The target is antibiotic biosynthesis monooxygenase from Gammaproteobacteria.

Target sequence: MLTIIARPTVDPTQLEKVKAAMLELVMQSRQEEGCLFYELHQDKQQSNRFVFVETWQNKALWKQHMEGEAIRTFNEKISGAIIGFELQEMTKIA

Starting binder sequence: SKELLKEVKELAKKSPLFAQYFLNYYFQFKKNGDGSVSISEEVLEKLGVSSEEIPNDPMKYAYELAKRLAQ

The predicted pose of the binder on its target:
């Protein structure tokens, strides 16, 4: 079981467009094989900072998601709007 | 630099997994300013990247790391 924490920081001038695309990505990703959990969180202090919290059955199914149409469509919609990004691949220990 | 950026953009279109790893390491390298990274020397050595080169070209190191991780 794989946990993904993805932390995009969005260009504030494009916030509404990117947030809408992120919401679509969440809905599409929840339907994909191996997706056990998929949430989007917005920072209460800096509204252009977000966290995706994801759980996948394994890394192979997460890689399949990353190469899938939901991600490709998302990347096209948000081209150039990400000004910061962190990614953590984690094991759930509790 | 312009040639590397073009290659990064082309590979990112073909591989969203590469793009995600590239963004992660590119922004980490730029954020630290002093060339520090969160990747152990053991991992860097396994990926064939010298820790001495990291402060000089963040885009080059992010490209090499992301390319190997996305395989």
């Amino acid at each position: 079981m794989l946990t993904i924490i993805a932390r995009p920081t969005v260009d504030p001038t494009q916030l509404e467009k990117v947030k809408a695309a992120m919401l679509e990505l969440v809905m599409q990703s929840r339907q994909e094989e191996g997706c056990l959990f998929y949430e989007l969180h917005q920072d209460k202090q800096q509204s252009n900072r977000f966290v995706f919290v994801e759980t996948w059955q394994n890394k192979a199914l997460w890689k399949q998601h990353m190469e899938g149409e939901a991600i490709r469509t998302f990347n096209e919609k948000i081209s150039g709007a990400i000004i910061g990004f962190e990614l953590q691949e984690m094991t759930k220990i509790a | 630099s312009k040639e590397l950026l073009k290659e990064v953009k082309e590979l990112a279109k073909k591989s969203p997994l590469f793009a995600q790893y590239f963004l992660n390491y590119y922004f980490q390298f730029k954020k630290n300013g002093d060339g520090s990274v969160s990747i152990s020397e053991e991992v860097l050595e396994k990926l064939g990247v010298s820790s001495e080169e990291i402060p000089n070209d963040p885009m080059k190191y992010a490209y090499e790391l992301a390319k190997r991780l996305a395989q």

Every structure described here, and every gain, loss or tie in binding, is computed rather than measured.

## Design 1: positions 23 and 24

With L23->F and N24->D in helix 2, the binder is predicted to bind much more weakly. Originally, both residues rest against target F85, and N24 also touches target L87 and hydrogen-bonds to its backbone. The variant has no reliable pose. Aspartate lacks asparagine's side-chain hydrogen-bond donor and phenylalanine adds bulk, so either could be responsible. The starting binder remains the current lead.

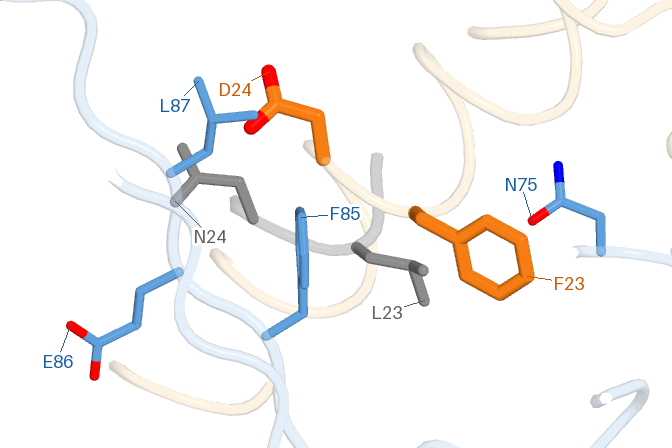
L23->F and N24->D near target F85 and L87, with old side chains gray, new ones orange and target residues blue. Each close-up shows one of several predicted models, with close polar atoms joined by dashes; only those that persist from model to model count as bonds in the text.

## Design 2: position 16

P16->T comes out behind in the prediction. The proline sits at the beginning of helix 2, against target I71 and R72, and with threonine the binder's placement becomes uncertain. Proline's rigid ring probably both shapes this turn and supplies a compact nonpolar surface.

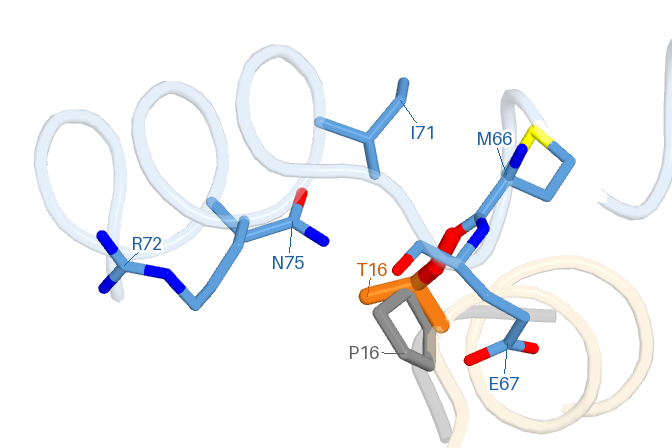
P16->T near target I71 and R72.

## Design 3: positions 13, 17, 21 and 71

Combining K13->R, L17->N, Y21->L and Q71->E puts the design far behind in the prediction. In the lead, L17 lies against target W62, K63 and M66, while Y21 meets target W62 and L87 and hydrogen-bonds to E89. Binder K13 and Q71 make backbone hydrogen bonds with target R72 and K63, respectively. No convincing complex emerges. A polar residue at 17 and a missing hydroxyl at 21 are plausible causes, though neither is isolated.

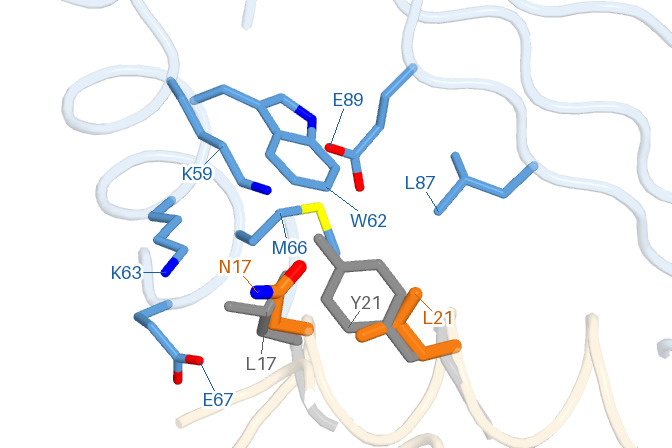
L17->N and Y21->L, overlaid on the lead's pose, near target W62, M66 and E89.

## Design 4: positions 16 and 27

The pair P16->M and F27->W is predicted to bind more weakly. Binder F27, in helix 2, covers the target strand at I83, G84 and F85, where glycine's lack of a side chain suits a flat ring. The new pose is unclear. Tryptophan may be too large, but losing the proline could explain the result alone.

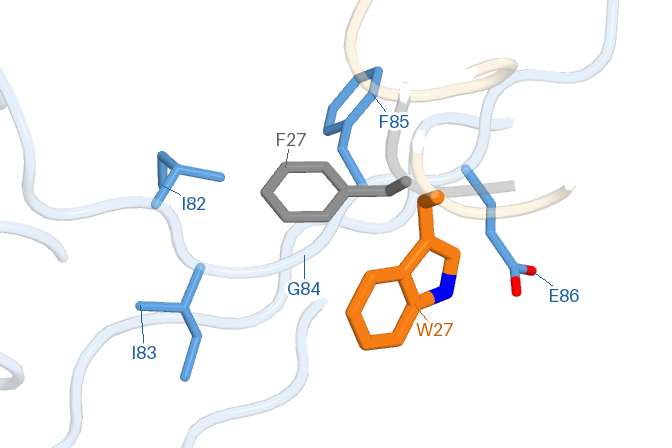
F27->W beside target I83, G84 and F85.

## Design 5: positions 20 and 24

Predicted binding is weaker with Q20->S and N24->D. The lead's Q20 reaches from helix 2 to target M66, F85 and L87, and the variant cannot be placed with confidence. Serine would cover less of this hydrophobic patch, while aspartate again alters the group facing the target's L87 backbone.

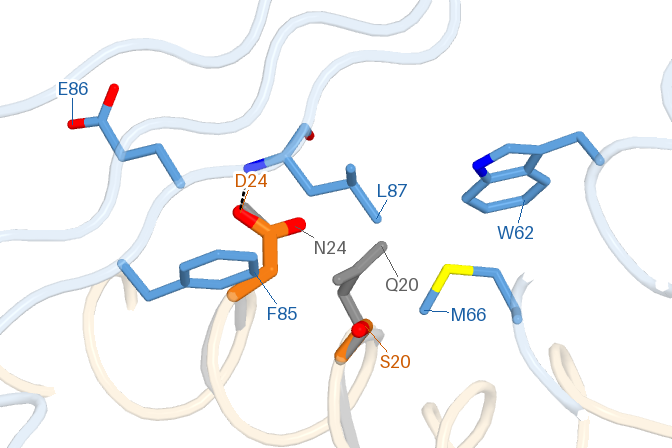
Q20->S and N24->D near target M66, F85 and L87.

## Design 6: positions 21 and 23

Y21->R with L23->K comes out far behind in the prediction, without a dependable binding mode. Arginine could in principle pair with target E89, but it gives up the ring that lies against target W62 and L87. Lysine, meanwhile, replaces a leucine touching target F85. Charges probably suit these largely nonpolar surroundings poorly.

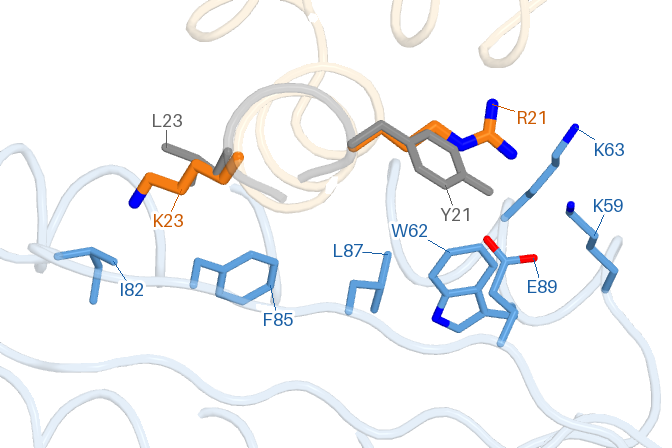
Y21->R and L23->K, overlaid on the lead's pose, near target W62, F85 and E89.

## Design 7: positions 20 and 27

The binder carrying Q20->R and F27->S is predicted to bind much more weakly. It finds no well-defined position on the target. Arginine would bring a charge toward target M66 and F85, and serine is too small to replace the ring over target I83 to F85. Either change could undermine the packing.

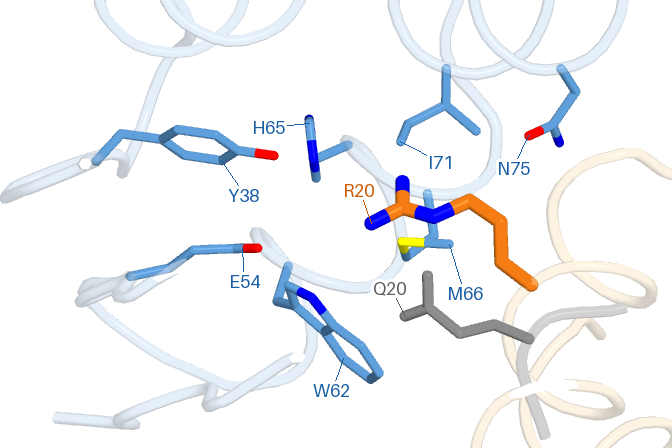
Q20->R, overlaid on the lead's pose, near target W62, M66 and I71.

## Design 8: positions 20 and 69

With Q20->F and L69->K, the design is predicted to bind more tightly. Phenylalanine keeps glutamine's contacts with target M66 and F85, leaves L87, and reaches I71, F74 and N75. In binder helix 5, L69 only grazed target K63, and its replacement sits near the like charge of target K59.

That charge pairing looks unhelpful, so the likelier source of the gain is an aromatic ring filling the hydrophobic space between the target's helices and strand. The edits are not tested separately, and both enter the current lead.

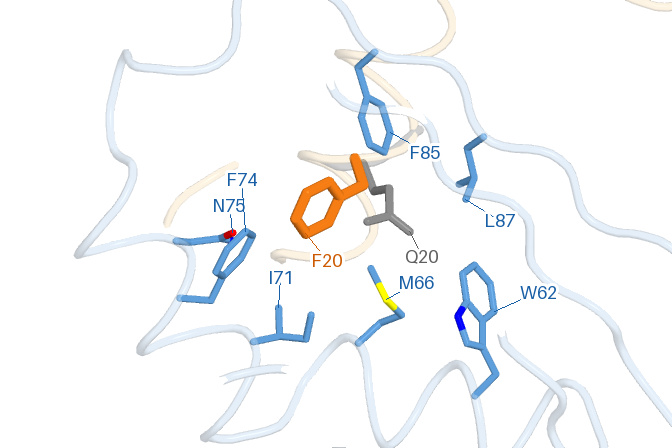
Q20->F among target M66, I71, F74, N75 and F85.

## Design 9: positions 21 and 69

Y21->A and K69->R leave the design far behind in the prediction, with its pose unresolved. Arginine retains the positive charge near target K59. Alanine is the more drastic change, removing both the ring against target W62 and L87 and the hydroxyl that bonds to E89, so it is the stronger suspect.

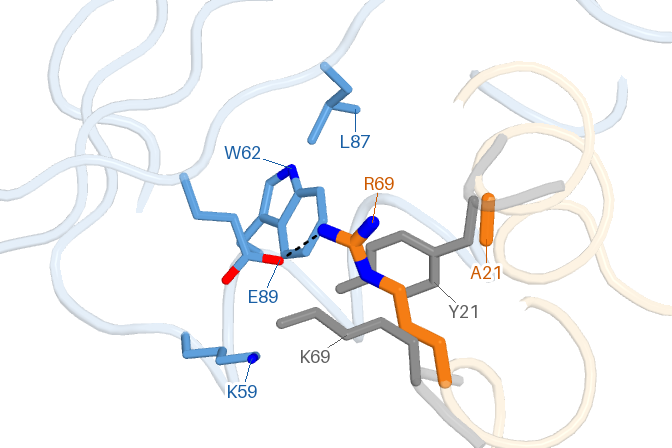
Y21->A and K69->R near target K59, W62, L87 and E89.

## Design 10: positions 15 and 16

Much weaker binding is predicted for S15->K with P16->W. In the lead, S15 hydrogen-bonds to target E67 from the loop before helix 2, and P16 nestles against target E67, I71 and R72. The variant has no trustworthy fit. Although lysine could complement the glutamate, this close approach may leave little room for large side chains.

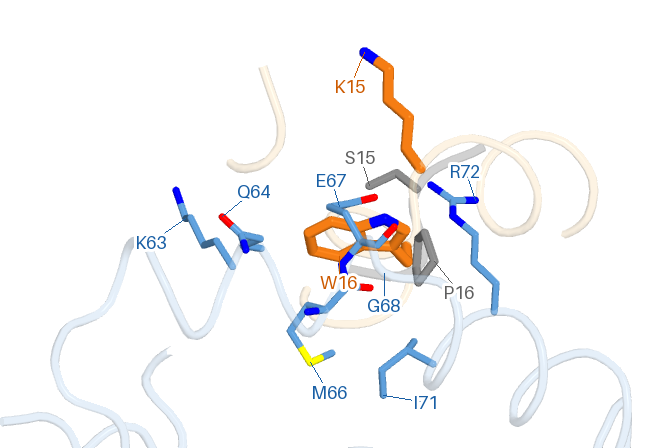
S15->K and P16->W, overlaid on the lead's pose, near target E67, I71 and R72.

## Design 11: positions 20, 24, 27 and 70

Together, F20->Q, N24->F, F27->Q and A70->L are predicted to bind much more weakly. They remove the aromatic rings on either side of target F85, along with the amide that faces the target's L87 backbone. Binder A70, in helix 5, only brushes target K63. With no credible pose, the loss cannot be apportioned, but a new ring at 24 evidently does not compensate.

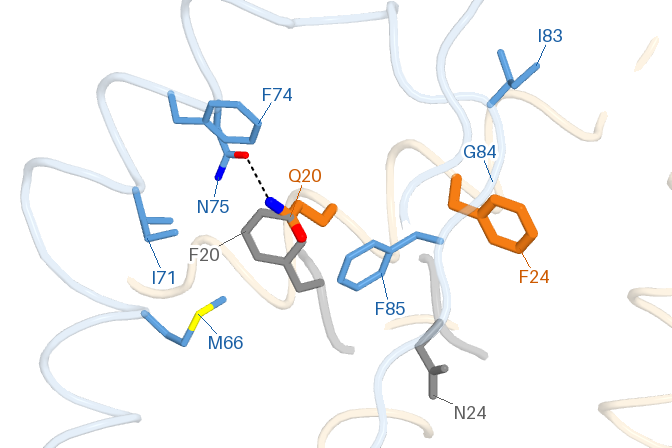
F20->Q and N24->F near target M66, F74 and F85.

## Design 12: positions 14 and 31

K14->D with K31->G comes out about level in the prediction. Position 14, in helix 1, keeps its backbone hydrogen bond with target R72 despite the reversed charge. Glycine in helix 2 gives up K31's salt bridge with target E86, and binder L17 loses a backbone hydrogen bond with target E67. These lost interactions appear dispensable, unless the aspartate offsets them. Neither edit is kept.

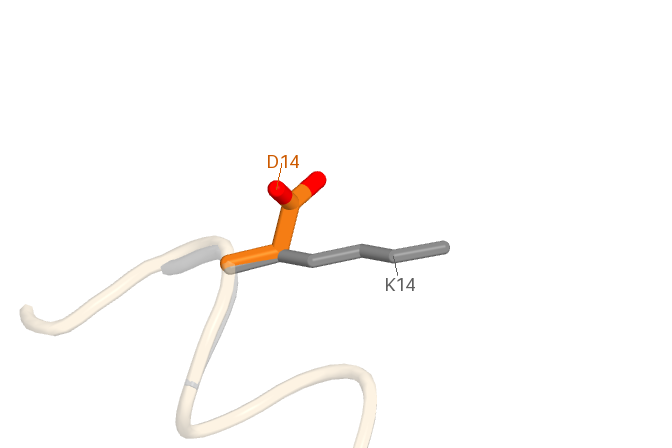
K14->D, with no target residue close enough to draw.

## Design 13: position 19

A19->F is predicted to bind more tightly. Alanine at this helix 2 position makes no lasting contact, whereas phenylalanine reaches target N75, although neighboring binder F20 loses touch with target I71. The ring probably helps by extending the covered surface, since even a polar amide offers a flat face to lie against. This design becomes the current lead.

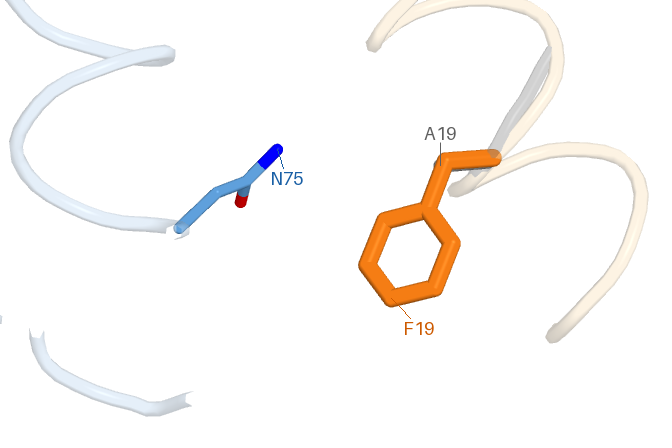
A19->F beside target N75.

## Design 14: positions 55 and 68

P55->K and R68->K come out ahead in the prediction. These positions, in binder helices 4 and 5, have no persistent contact with the target before or after, so contacts do not explain the gain. An effect on the binder's own fold or charge is possible. Both edits are carried forward.

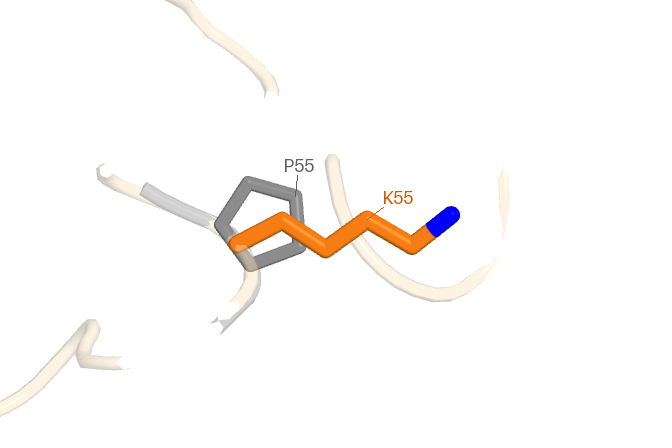
P55->K, with no target residue near enough to show.

## Design 15: positions 14 and 16

The design with K14->S and P16->K is predicted to bind much more weakly, and its placement is unreliable. Position 14 bonds to target R72 through the backbone and has already accepted aspartate. Suspicion therefore falls on position 16, where a flexible, positive side chain replaces the compact ring beside target I71 and the positively charged R72.

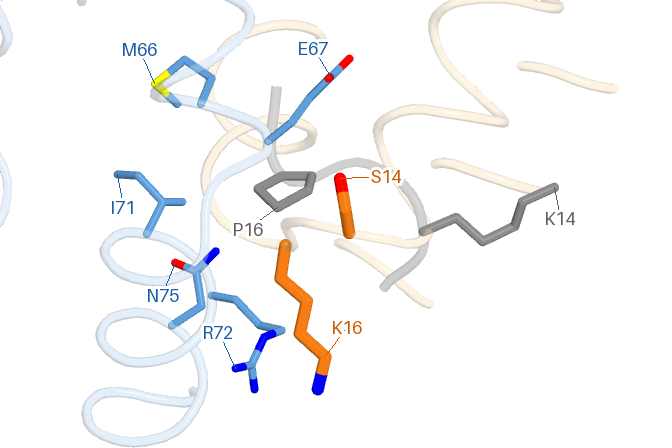
K14->S and P16->K near target E67, I71 and R72.

## Design 16: positions 16 and 21

P16->A plus Y21->H falls far behind in the prediction and yields no clear binding mode. Alanine is small but lacks proline's rigidity and some of its surface against target I71 and R72. Histidine is aromatic, but shorter and more polar than tyrosine, and may not span target W62, L87 and E89. Either substitution could account for the loss.

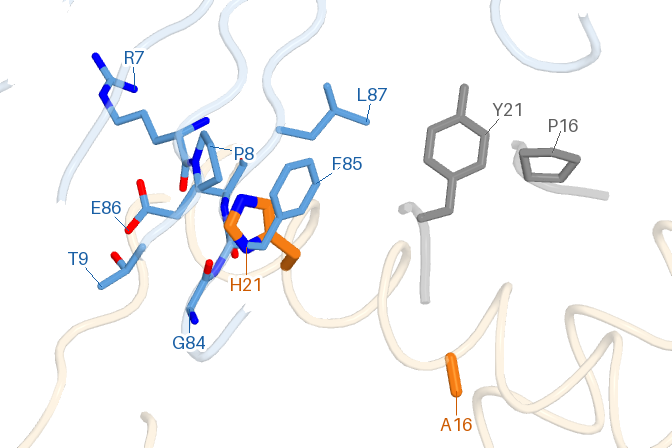
P16->A and Y21->H, overlaid on the lead's pose, with target R7, T9, F85 and L87.

## Design 17: positions 32, 36, 46 and 51

With N32->A, S36->K, K46->E and S51->A, the binder is predicted to bind more tightly. The edits lie in helix 2, the following loop, helix 3 and helix 4, respectively, and none contacts the target steadily in either form. Elsewhere, binder L17 gains packing against target E67. The alanines may stabilize their helices, but the cause is uncertain. All four edits join the current lead.

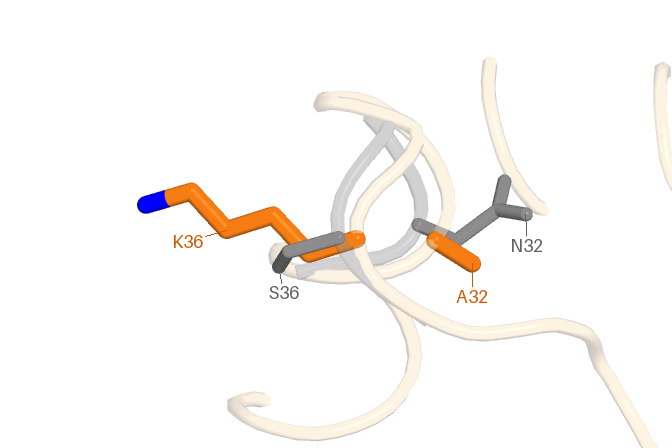
N32->A and S36->K, with no target residue close enough to draw.

## What this target favors

Design 17 is the best overall and is predicted to bind much more tightly than the starting binder, with a confidently modelled interface. It carries A19->F, Q20->F, N32->A, S36->K, K46->E, S51->A, P55->K, R68->K and L69->K.

Final binder sequence: SKELLKEVKELAKKSPLFFFYFLNYYFQFKKAGDGKVSISEEVLEELGVSAEEIKNDPMKYAYELAKKKAQ

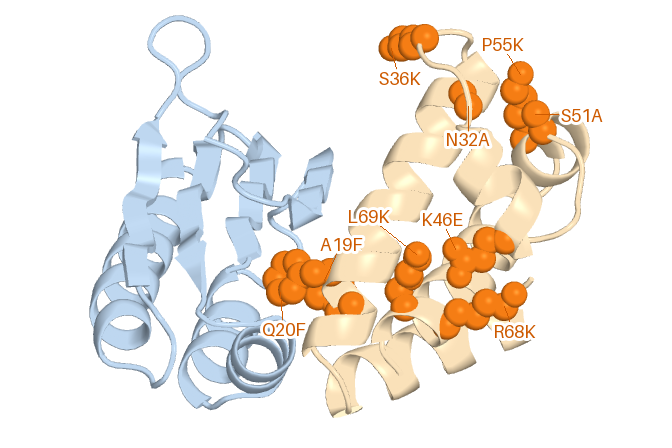
The final complex, with the target pale blue, the binder pale orange and side chains that differ from the start as orange spheres.

The predictions favor a binder that lays helix 2 across the target's hydrophobic surface around W62, M66, F74, F85 and L87. Aromatic rings suit binder position 20, between target M66, F74 and F85, and position 19, against target N75.

Around them, the preferred residues are the original ones: a rigid proline at 16, leucines at 17 and 23, and phenylalanine at 27 over the target strand. Well-placed polar groups complete the fit, with binder S15 bonding to target E67, Y21 to target E89, and N24 to the target's L87 backbone. Most of these were changed only in combination, so their individual importance is inferred.

The predictions argue against replacing P16, shrinking the rings at 21 or 27, or introducing charges at 20, 21, 23 or 24. Binder positions 14 and 31 appear more tolerant, and edits away from the interface can improve predicted binding without making contacts of their own.